Q: The target is an ATP-binding protein from Streptomyces, or possibly one domain of it, and the binder is an antibody Fv.

Target sequence: MSSATAPHRVSAAPSLAVTLENTPEAAAVARDVAGDFLKGLGPPPDRDASDAVVLIVSELVTNAVRHTLTRTCTLSLAAAPGTVTVAVSDASPRPPCERNPDVRGEGGGFGWPMVRRLAVSTSVETSAQGKTVTAVVAREGRRSA

Starting binder: VH: QVQLQESGPGLVKPSETLSLTCTVSGFPIGTRSWHWVRQAPGKGLEWLGVILGVEATQYNTPFTSRLTISVDTSKNQFSLKLSSVTAADTAVYYCARSRNGELVHWGQGTLVTVSS VL: EIVLTQSPDFQSVTPKEKVTITCRASQSIGDYVHWYQQKPDQSPKLLIKHASELESGIPSRFSGSGSGTDFTLTINSLEAEDAATYYCQQGYVYPSTFGQGTKLEIK

Modelled complex:
């Protein structure tokens, strides 16, 4: 709940965490959430960087939905100078692209290789309780910072 | 399918707080972006603010000191509070849902008159 | 803040004519312009998204074009039911903004 006065607490980096139900619609919801998060940044990422974030969100959420028996996954977005970090957590200990994802055809997701190409860094943290897949994207995708 | 409905008092006295609620049906509220837009009689549309999920808000610059948008996920509702109102705040108030910045679903609107 | 300026403010038009409404942004916003129709006493309705993509259920006589700073909504054979006020909106950054509106009336 915001106070009656809205003093700018500019010390906190913008961030958002949402819980998504593991349904066929999850990736579409996640893309919408990510797009709106990016519009609130000052300055917003350029078009190529924004598209990369949205694509990465879609792929990571699709991976989580495919590979978990739990009802939900968590999408986290955080902005820092020069970057946006995307993290998706679920209850599956399996790394992305570990087995036979359908990435050869035009109709399926493109998997981990696409995420690694678009992101400046990636990581997977796995435990018996689940995993978190993280990707860091430069805010200026058309040029190397 | 997805429906939004504004509710709240149609008359508010000057200097008091205008309070409206948007009830969302057909879609869970906590995973999308929810907006308030208003329209003074005979005038154009004015964007007021947005809440992303349940916590992140952005307000239009003239309203940063007076406007609060919040979410109640248990009731599938989000709310507007606008403090210290004057006659200039008389308007039809709309709630809306965005998809990638486009306002795809709108409520019917509710007129709020600020008058003593 | 990004200002959107529409032209014209008002136009009286004959059915079957082609109508063009413009929207100019104060800075480049890519294709993040959306167009809305508002009939009297009704809520706005989304017509065109991302400058040129027709929203589902909207008649094909409506079209949009443009990128950067200059955008156009076209109605390619006006029907009587198209009498309304039209707004452009930038969905590029928050705070979001609307143009001032263009009112179309039928002669």
């Amino acid at each position: 709940m915001s106070s009656a006065t809205a003093p700018h607490r500019v010390s906190a980096a913008p961030s958002l965490a949402v819980t998504l139900e593991n349904t066929p619609e999850a990736a579409a919801v996640a893309r919408d959430v990510a797009g709106d998060f990016l519009k609130g940044l000052g300055p917003p990422p350029d078009r190529d960087a924004s598209d990369a974030v949205v694509l990465i969100v879609s792929e990571l959420v699709t991976n989580a939905v495919r590979h978990t028996l739990t009802r939900t996954c968590t999408l986290s977005l955080a902005a820092a100078p020069g970057t946006v970090t995307v993290a998706v957590s679920d209850a599956s200990p399996r790394p992305p692209c570990e087995r036979n994802p359908d990435v050869r055809g035009e109709g399926g997701g493109f998997g981990w290789p696409m995420v690694r190409r678009l992101a400046v860094s990636t990581s997977v943290e796995t435990s018996a309780q689940g995993k978190t897949v993280t990707a860091v994207v430069a805010r200026e995708g058309r040029r190397s910072a | 399918q997805v429906q939004l409905q504004e509710s709240g008092p149609g008359l508010v006295k000057p200097s008091e707080t205008l309070s409206l609620t948007c009830t969302v049906s057909g879609f869970p509220i906590g995973t999308r972006s929810w907006h308030w837009v208003r329209q003074a009689p005979g005038k154009g549309l004015e964007w007021l603010g947005v809440i992303l999920g349940v916590e992140a808000t952005q307000y239009n610059t003239p309203f940063t000191s007076r406007l609060t948008i919040s979410v109640d996920t248990s009731k599938n509702q989000f709310s507007l509070k606008l403090s210290s109102v004057t006659a200039a705040d008389t308007a039809v108030y709309y709630c809306a849902r965005s998809r990638n910045g486009e306002l795809v679903h709108w409520g019917q609107g509710t007129l709020v008159t600020v008058s003593s | 803040e990004i200002v959107l300026t529409q032209s014209p403010d008002f136009q009286s038009v004959t059915p079957k004519e082609k109508v063009t409404i413009t929207c100019r942004a104060s800075q480049s916003i890519g294709d993040y312009v959306h167009w809305y129709q508002q009939k009297p006493d009704q809520s706005p309705k989304l017509l065109i998204k991302h400058a040129s993509e027709l929203e589902s259920g909207i008649p094909s006589r409506f079209s949009g074009s443009g990128s950067g700073t200059d955008f156009t909504l076209t109605i390619n054979s006006l029907e009587a039911e198209d009498a309304a006020t039209y707004y452009c909106q930038q969905g590029y950054v928050y705070p979001s903004t609307f143009g001032q509106g263009t009112k179309l009336e039928i002669k």

What is the site like?

A: It combines a helical face, including Val29, Asp32, Asp36, Phe37 and Lys39, with a strand around Leu16 and loop residues such as Pro14 and Pro44. All structures and changes in binding here are computed, not measured. Numbering is sequential along each chain; binder residues are marked VH or VL, and unmarked ones belong to the target.

Q: What happens to binding when the binder carries VH Asn100→Thr?

A: It is predicted to deteriorate sharply, so the starting design remains the current lead. This CDR-H3 asparagine only grazes the target's Asp32, Gly35, Asp36 and Lys39, yet with threonine no reliable pose emerges. Threonine branches close to the backbone, which may suit this loop poorly.

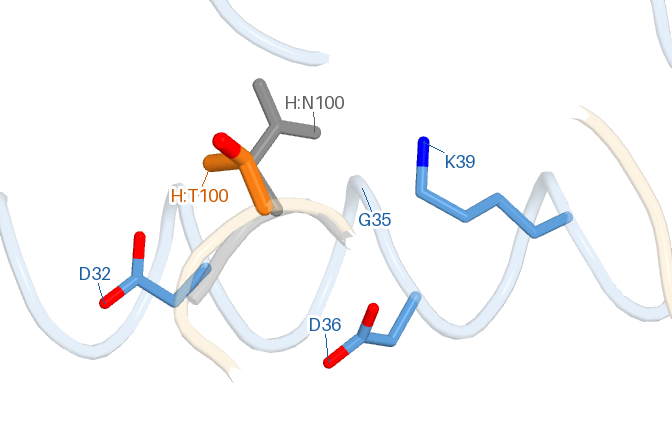
VH Asn100→Thr is overlaid on the earlier pose, with the old side chain gray, the new one orange, and target Asp32, Gly35, Asp36 and Lys39 blue. Here and below, any dashes link polar atoms that lie close in one sampled model; the discussion ignores those that don't recur across predictions.

Q: Is binding gained or reduced with VH Ala56→Leu?

A: Gained, by a large predicted margin, and this variant becomes the current lead. The CDR-H2 alanine has no consistent contact with the target, whereas leucine reaches Leu16 and Phe37. The longer nonpolar side chain probably covers a hydrophobic patch where strand meets helix.

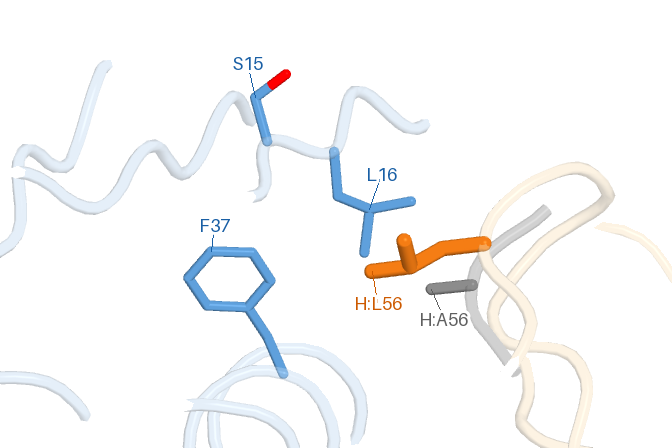
VH Ala56→Leu is shown with target Ser15, Leu16 and Phe37.

Q: Does VH Gly101→Arg hurt or help binding?

A: It hurts predicted binding badly and is dropped. The CDR-H3 glycine hydrogen-bonds to Asp36 through its backbone, and the arginine variant cannot be placed with confidence. A positive charge might seem to suit an aspartate, but so close an approach may leave no room for it.

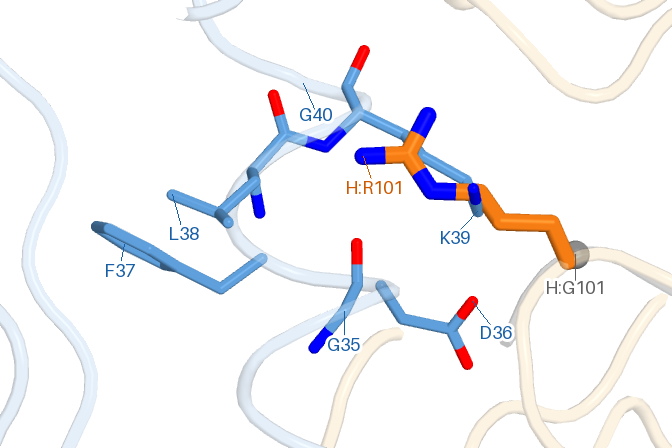
VH Gly101→Arg is overlaid on the earlier pose beside target Gly35 through Gly40.

Q: Does the VH Ser33→Lys variant enhance binding?

A: No, it greatly reduces computed binding. The CDR-H1 serine rests against Asp36 and hydrogen-bonds to it; with lysine, the pose becomes uncertain. A short hydroxyl seems to fit this gap better than a long charged chain.

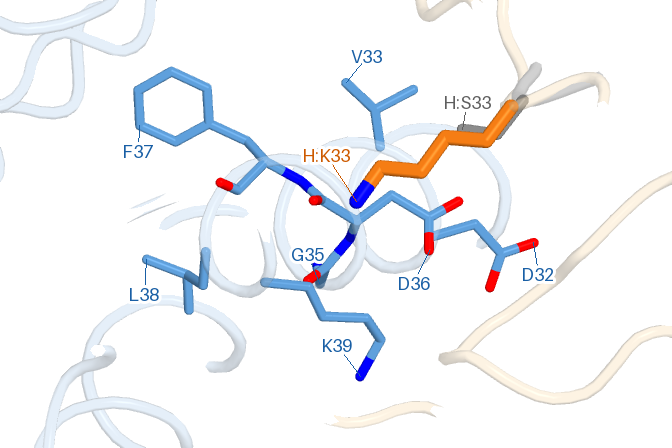
VH Ser33→Lys is overlaid on the earlier pose near target Asp32, Val33, Asp36 and Phe37.

Q: In which direction does VH Asn100→Trp push binding?

A: Steeply downward, in the prediction. In the current lead this asparagine hydrogen-bonds to Lys39, while tryptophan yields no dependable complex. Since threonine also fares poorly, asparagine's particular shape and amide group probably matter, beyond size alone.

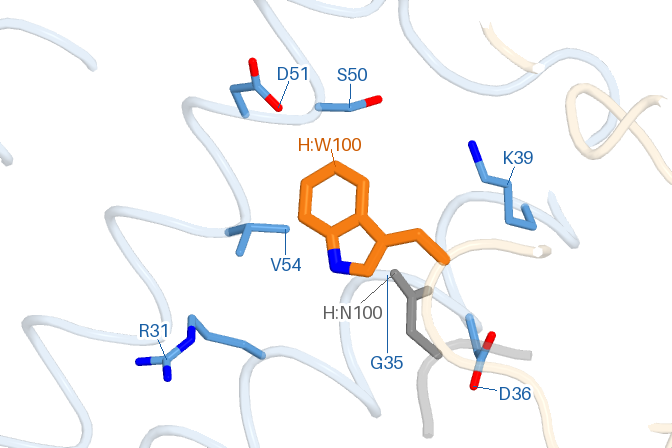
VH Asn100→Trp is shown with target residues including Gly35, Asp36 and Lys39.

Q: What happens to binding with VL Pro95→Arg?

A: It is expected to deteriorate greatly. This CDR-L3 proline makes no stable target contact, so lost contacts don't explain why the variant lacks a credible pose. Its ring may hold the loop in shape for neighbors that do touch the target.

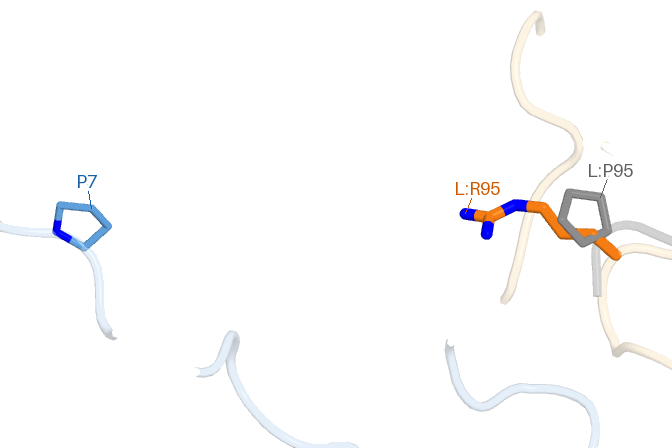
VL Pro95→Arg is shown with target Pro7.

Q: Is binding gained or reduced with VH Gly101→His?

A: Much reduced, according to the prediction. Glycine's backbone hydrogen bond to Asp36 gives way to an uncertain pose. Histidine is shorter than arginine and mostly neutral, so charge is unlikely to be their shared problem.

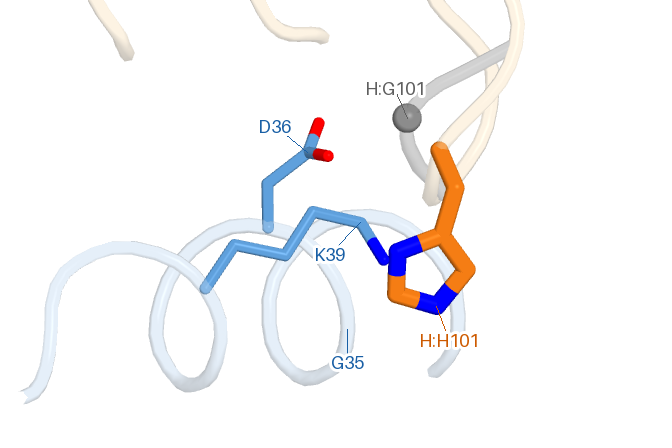
VH Gly101→His is overlaid on the earlier pose beside target Gly35, Asp36 and Lys39.

Q: Say whether VH Arg32→Tyr hurts or helps binding.

A: It helps predicted binding and joins VH Leu56 in the current lead. The CDR-H1 arginine lies against Val29 and forms a salt bridge with the target's Asp32. Tyrosine gives up the bridge but keeps the Val29 contact. Its ring may suit that nonpolar surface better, though the pose also shifts, so the gain need not be local.

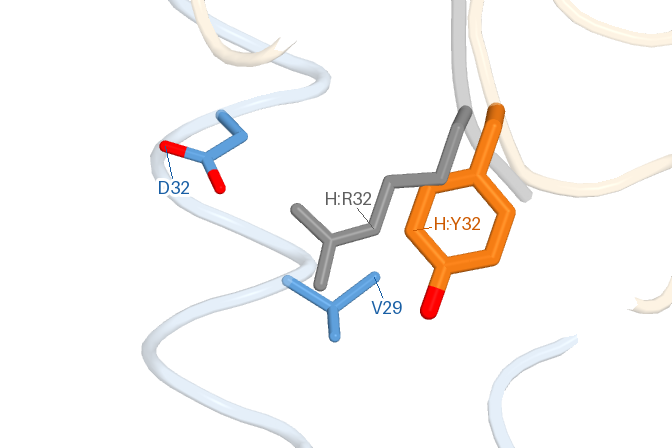
VH Arg32→Tyr is shown with target Val29 and Asp32.

Q: Does the VH Gly101→Gln variant enhance binding?

A: No, modelled binding falls a long way. Where glycine's backbone bonds to Asp36, even flexible, uncharged glutamine leaves no trustworthy pose. Taken with arginine and histidine, this suggests either very little space or a backbone conformation that favors glycine.

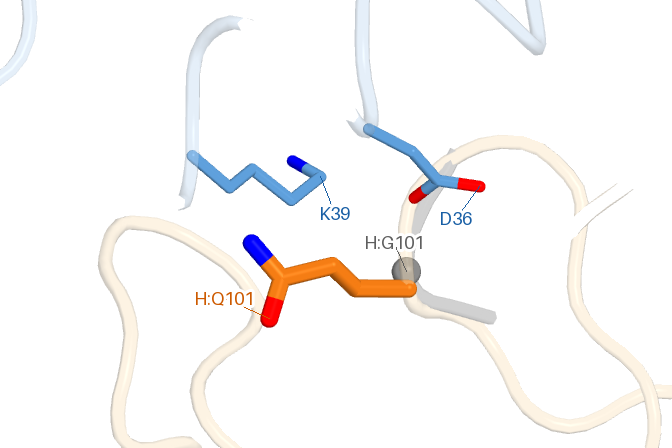
VH Gly101→Gln is overlaid on the earlier pose beside target Asp36 and Lys39.

Q: In which direction does VL Val93→Phe push binding?

A: Downward, as computed, so valine stays. This CDR-L3 valine sits against Pro44, and phenylalanine keeps that contact while also reaching Lys39. The contacts don't explain the decline, but touching more of the target is evidently no guarantee of improvement.

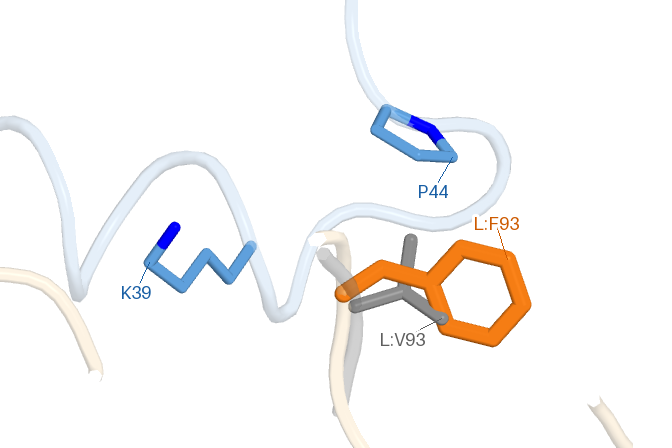
VL Val93→Phe is shown with target Lys39 and Pro44.

Q: What happens to binding when the binder carries VL Tyr92→Pro?

A: It is predicted to deteriorate severely. The CDR-L3 tyrosine leans on Pro44, and the proline variant finds no convincing placement. Proline restricts the backbone and removes its amide hydrogen, which could distort the loop beside VL Gly91, a backbone partner of Lys39.

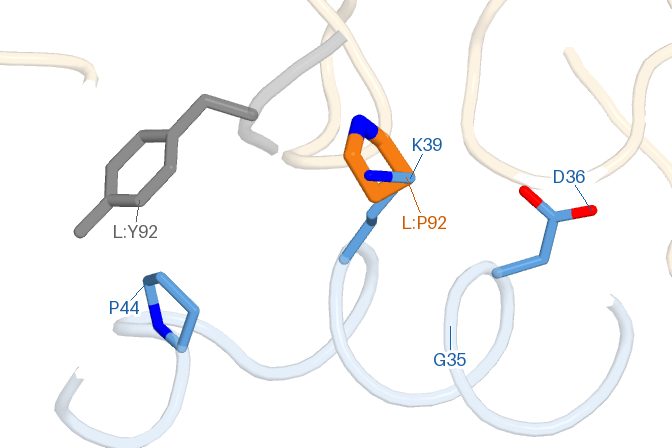
VL Tyr92→Pro is overlaid on the earlier pose near target Gly35, Asp36, Lys39 and Pro44.

Q: Is binding gained or reduced with VH Leu56→Trp?

A: Neither; predicted binding is about the same, and leucine stays. Tryptophan keeps the contacts with Leu16 and Phe37 and adds Ala12 and Gly40. Meanwhile VH Leu52 leaves Asp36 and Phe37 for Val33, so gains and losses may cancel. Either large hydrophobic residue appears able to cover the patch that alanine misses.

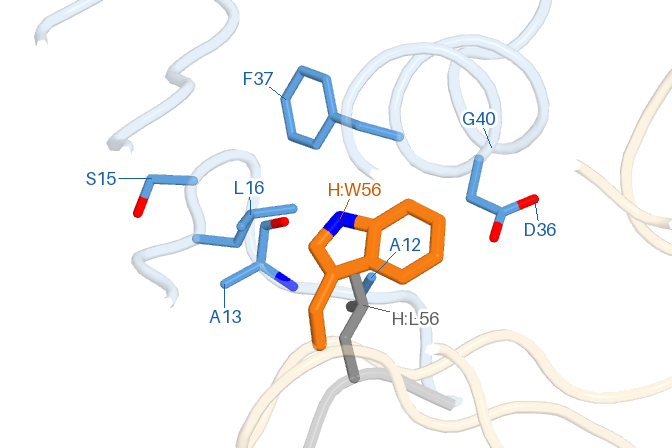
VH Leu56→Trp is shown with target residues including Ala12, Leu16, Phe37 and Gly40.

Q: Does VL Tyr94→Asn hurt or help binding?

A: It hurts, with a large computed loss. This CDR-L3 tyrosine lies across Asp36, Lys39 and Gly40, hydrogen-bonds to Asp36, and bonds backbone to backbone with Lys39. Asparagine retains only packing against Lys39, probably being too short to span that surface. The pose shifts, and VH Asn100 and VL Gly91 lose their hydrogen bonds to Lys39. Salt bridges gained from VH Arg97 to Asp32 and from VL Asp31 to Arg47 do not compensate.

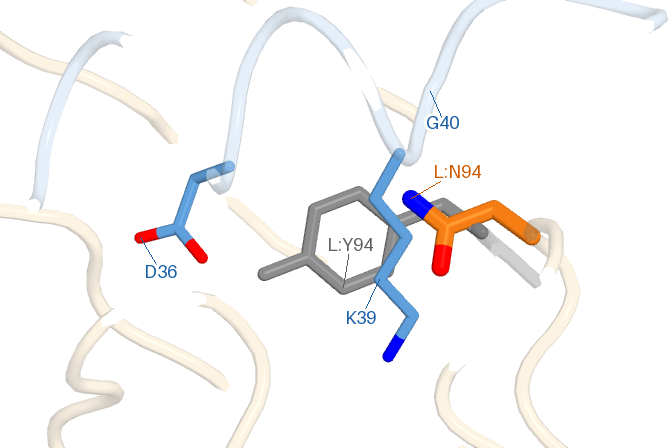
VL Tyr94→Asn is shown with target Asp36, Lys39 and Gly40.

Q: Does the VL Tyr92→Asn variant enhance binding?

A: No, expected binding is roughly unaltered, and the current lead stands. Asparagine loses the Pro44 contact and merely brushes Lys39. Elsewhere, VH Leu56 trades Leu16 for Pro14, and VH Asn100 gains a hydrogen bond to the Asp36 backbone as VH Gly101 loses its bond to that residue. The tyrosine ring thus looks dispensable, which points to backbone geometry as the trouble with proline here.

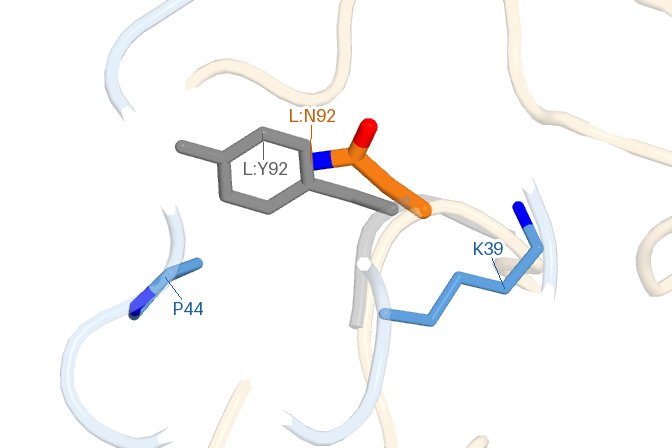
VL Tyr92→Asn is shown with target Lys39 and Pro44.

Q: In which direction does VH Tyr59→Gln push binding?

A: Far downward, by prediction. The CDR-H2 tyrosine rests against Arg9, whereas glutamine has no lasting target contact. The pose shifts, bringing VH Thr31 against Val29. An aromatic ring offers arginine a broad, flat surface, and may help set the binder's orientation.

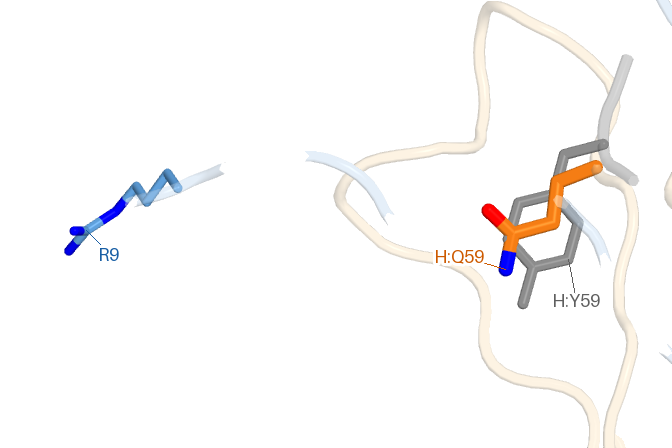
VH Tyr59→Gln is shown with target Arg9.

Q: What happens to binding with VL Ser96→Phe?

A: It is predicted to improve, and the swap is added to the current lead. The CDR-L3 serine makes no regular contact, but phenylalanine settles against Lys39, whose long aliphatic stem and positive tip can both suit a ring. VH Asn100 gains a backbone hydrogen bond to Asp36, VL Tyr94 redirects its Asp36 bond to that residue's backbone, and VH Gln58 loses touch with Gly40. The new packing plausibly drives the gain, though these adjustments may contribute.

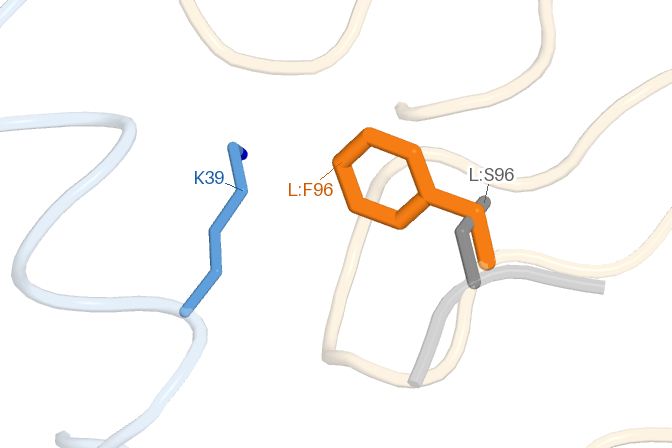
VL Ser96→Phe is shown with target Lys39.

Q: Is binding gained or reduced with VH Leu52→Ser?

A: Heavily reduced, as modelled, so leucine stays. This CDR-H2 leucine nestles against Leu16, Asp36 and Phe37, while serine scarcely reaches Asp36. The pose shifts: VH Thr31 loses its bond to the Thr19 backbone and takes over Val29 from VH Tyr32, and VH Ser33 stops packing against Asp36. A new backbone bond from VH Tyr32 to Asp32 and contact between VH Val54 and Val33 apparently cannot replace the lost hydrophobic packing.

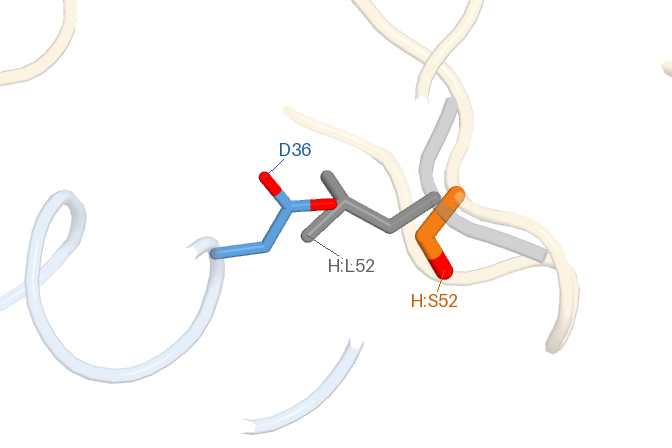
VH Leu52→Ser is shown beside target Asp36, with the old binder overlaid on the new pose.

Q: Which design comes out best overall?

A: The one carrying VH Arg32→Tyr + VH Ala56→Leu + VL Ser96→Phe. It is predicted to bind far better than the start, and its interface is modelled with confidence.

Its sequence is: VH: QVQLQESGPGLVKPSETLSLTCTVSGFPIGTYSWHWVRQAPGKGLEWLGVILGVELTQYNTPFTSRLTISVDTSKNQFSLKLSSVTAADTAVYYCARSRNGELVHWGQGTLVTVSS VL: EIVLTQSPDFQSVTPKEKVTITCRASQSIGDYVHWYQQKPDQSPKLLIKHASELESGIPSRFSGSGSGTDFTLTINSLEAEDAATYYCQQGYVYPFTFGQGTKLEIK

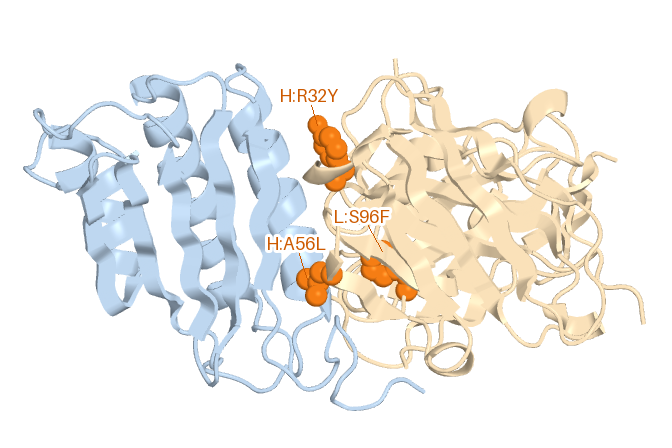
The whole complex shows the target in pale blue and the binder in pale orange, with side chains that differ from the start as orange spheres.

Q: What does this target want from a binder?

A: The predictions favor a close, hydrogen-bonded fit around Asp36 and Lys39. Asp36 takes small partners, namely the hydroxyls of VH Ser33 and VH Ser98 and the backbone of VH Gly101. VH Asn100 and the large polar ring of VL Tyr94 engage both target residues, while the VL Gly91 backbone and aromatic VL Phe96 meet Lys39.

Around that center they favor nonpolar packing: VH Leu52 and a sizeable hydrophobic residue such as VH Leu56 over Pro14, Leu16 and Phe37, VH Tyr32 against Val29, and compact VL Val93 against Pro44. They also favor keeping VH Tyr59 and VL Pro95, perhaps as structural support.

They disfavor long or bulky replacements for the small residues at Asp36, even positively charged ones, as well as threonine or tryptophan for VH Asn100, proline for VL Tyr92, and small polar substitutes for VH Leu52 or VL Tyr94. Extra contacts or salt bridges alone do not ensure better predicted binding; the favored swaps supply nonpolar surface while keeping Asp36 and Lys39 engaged.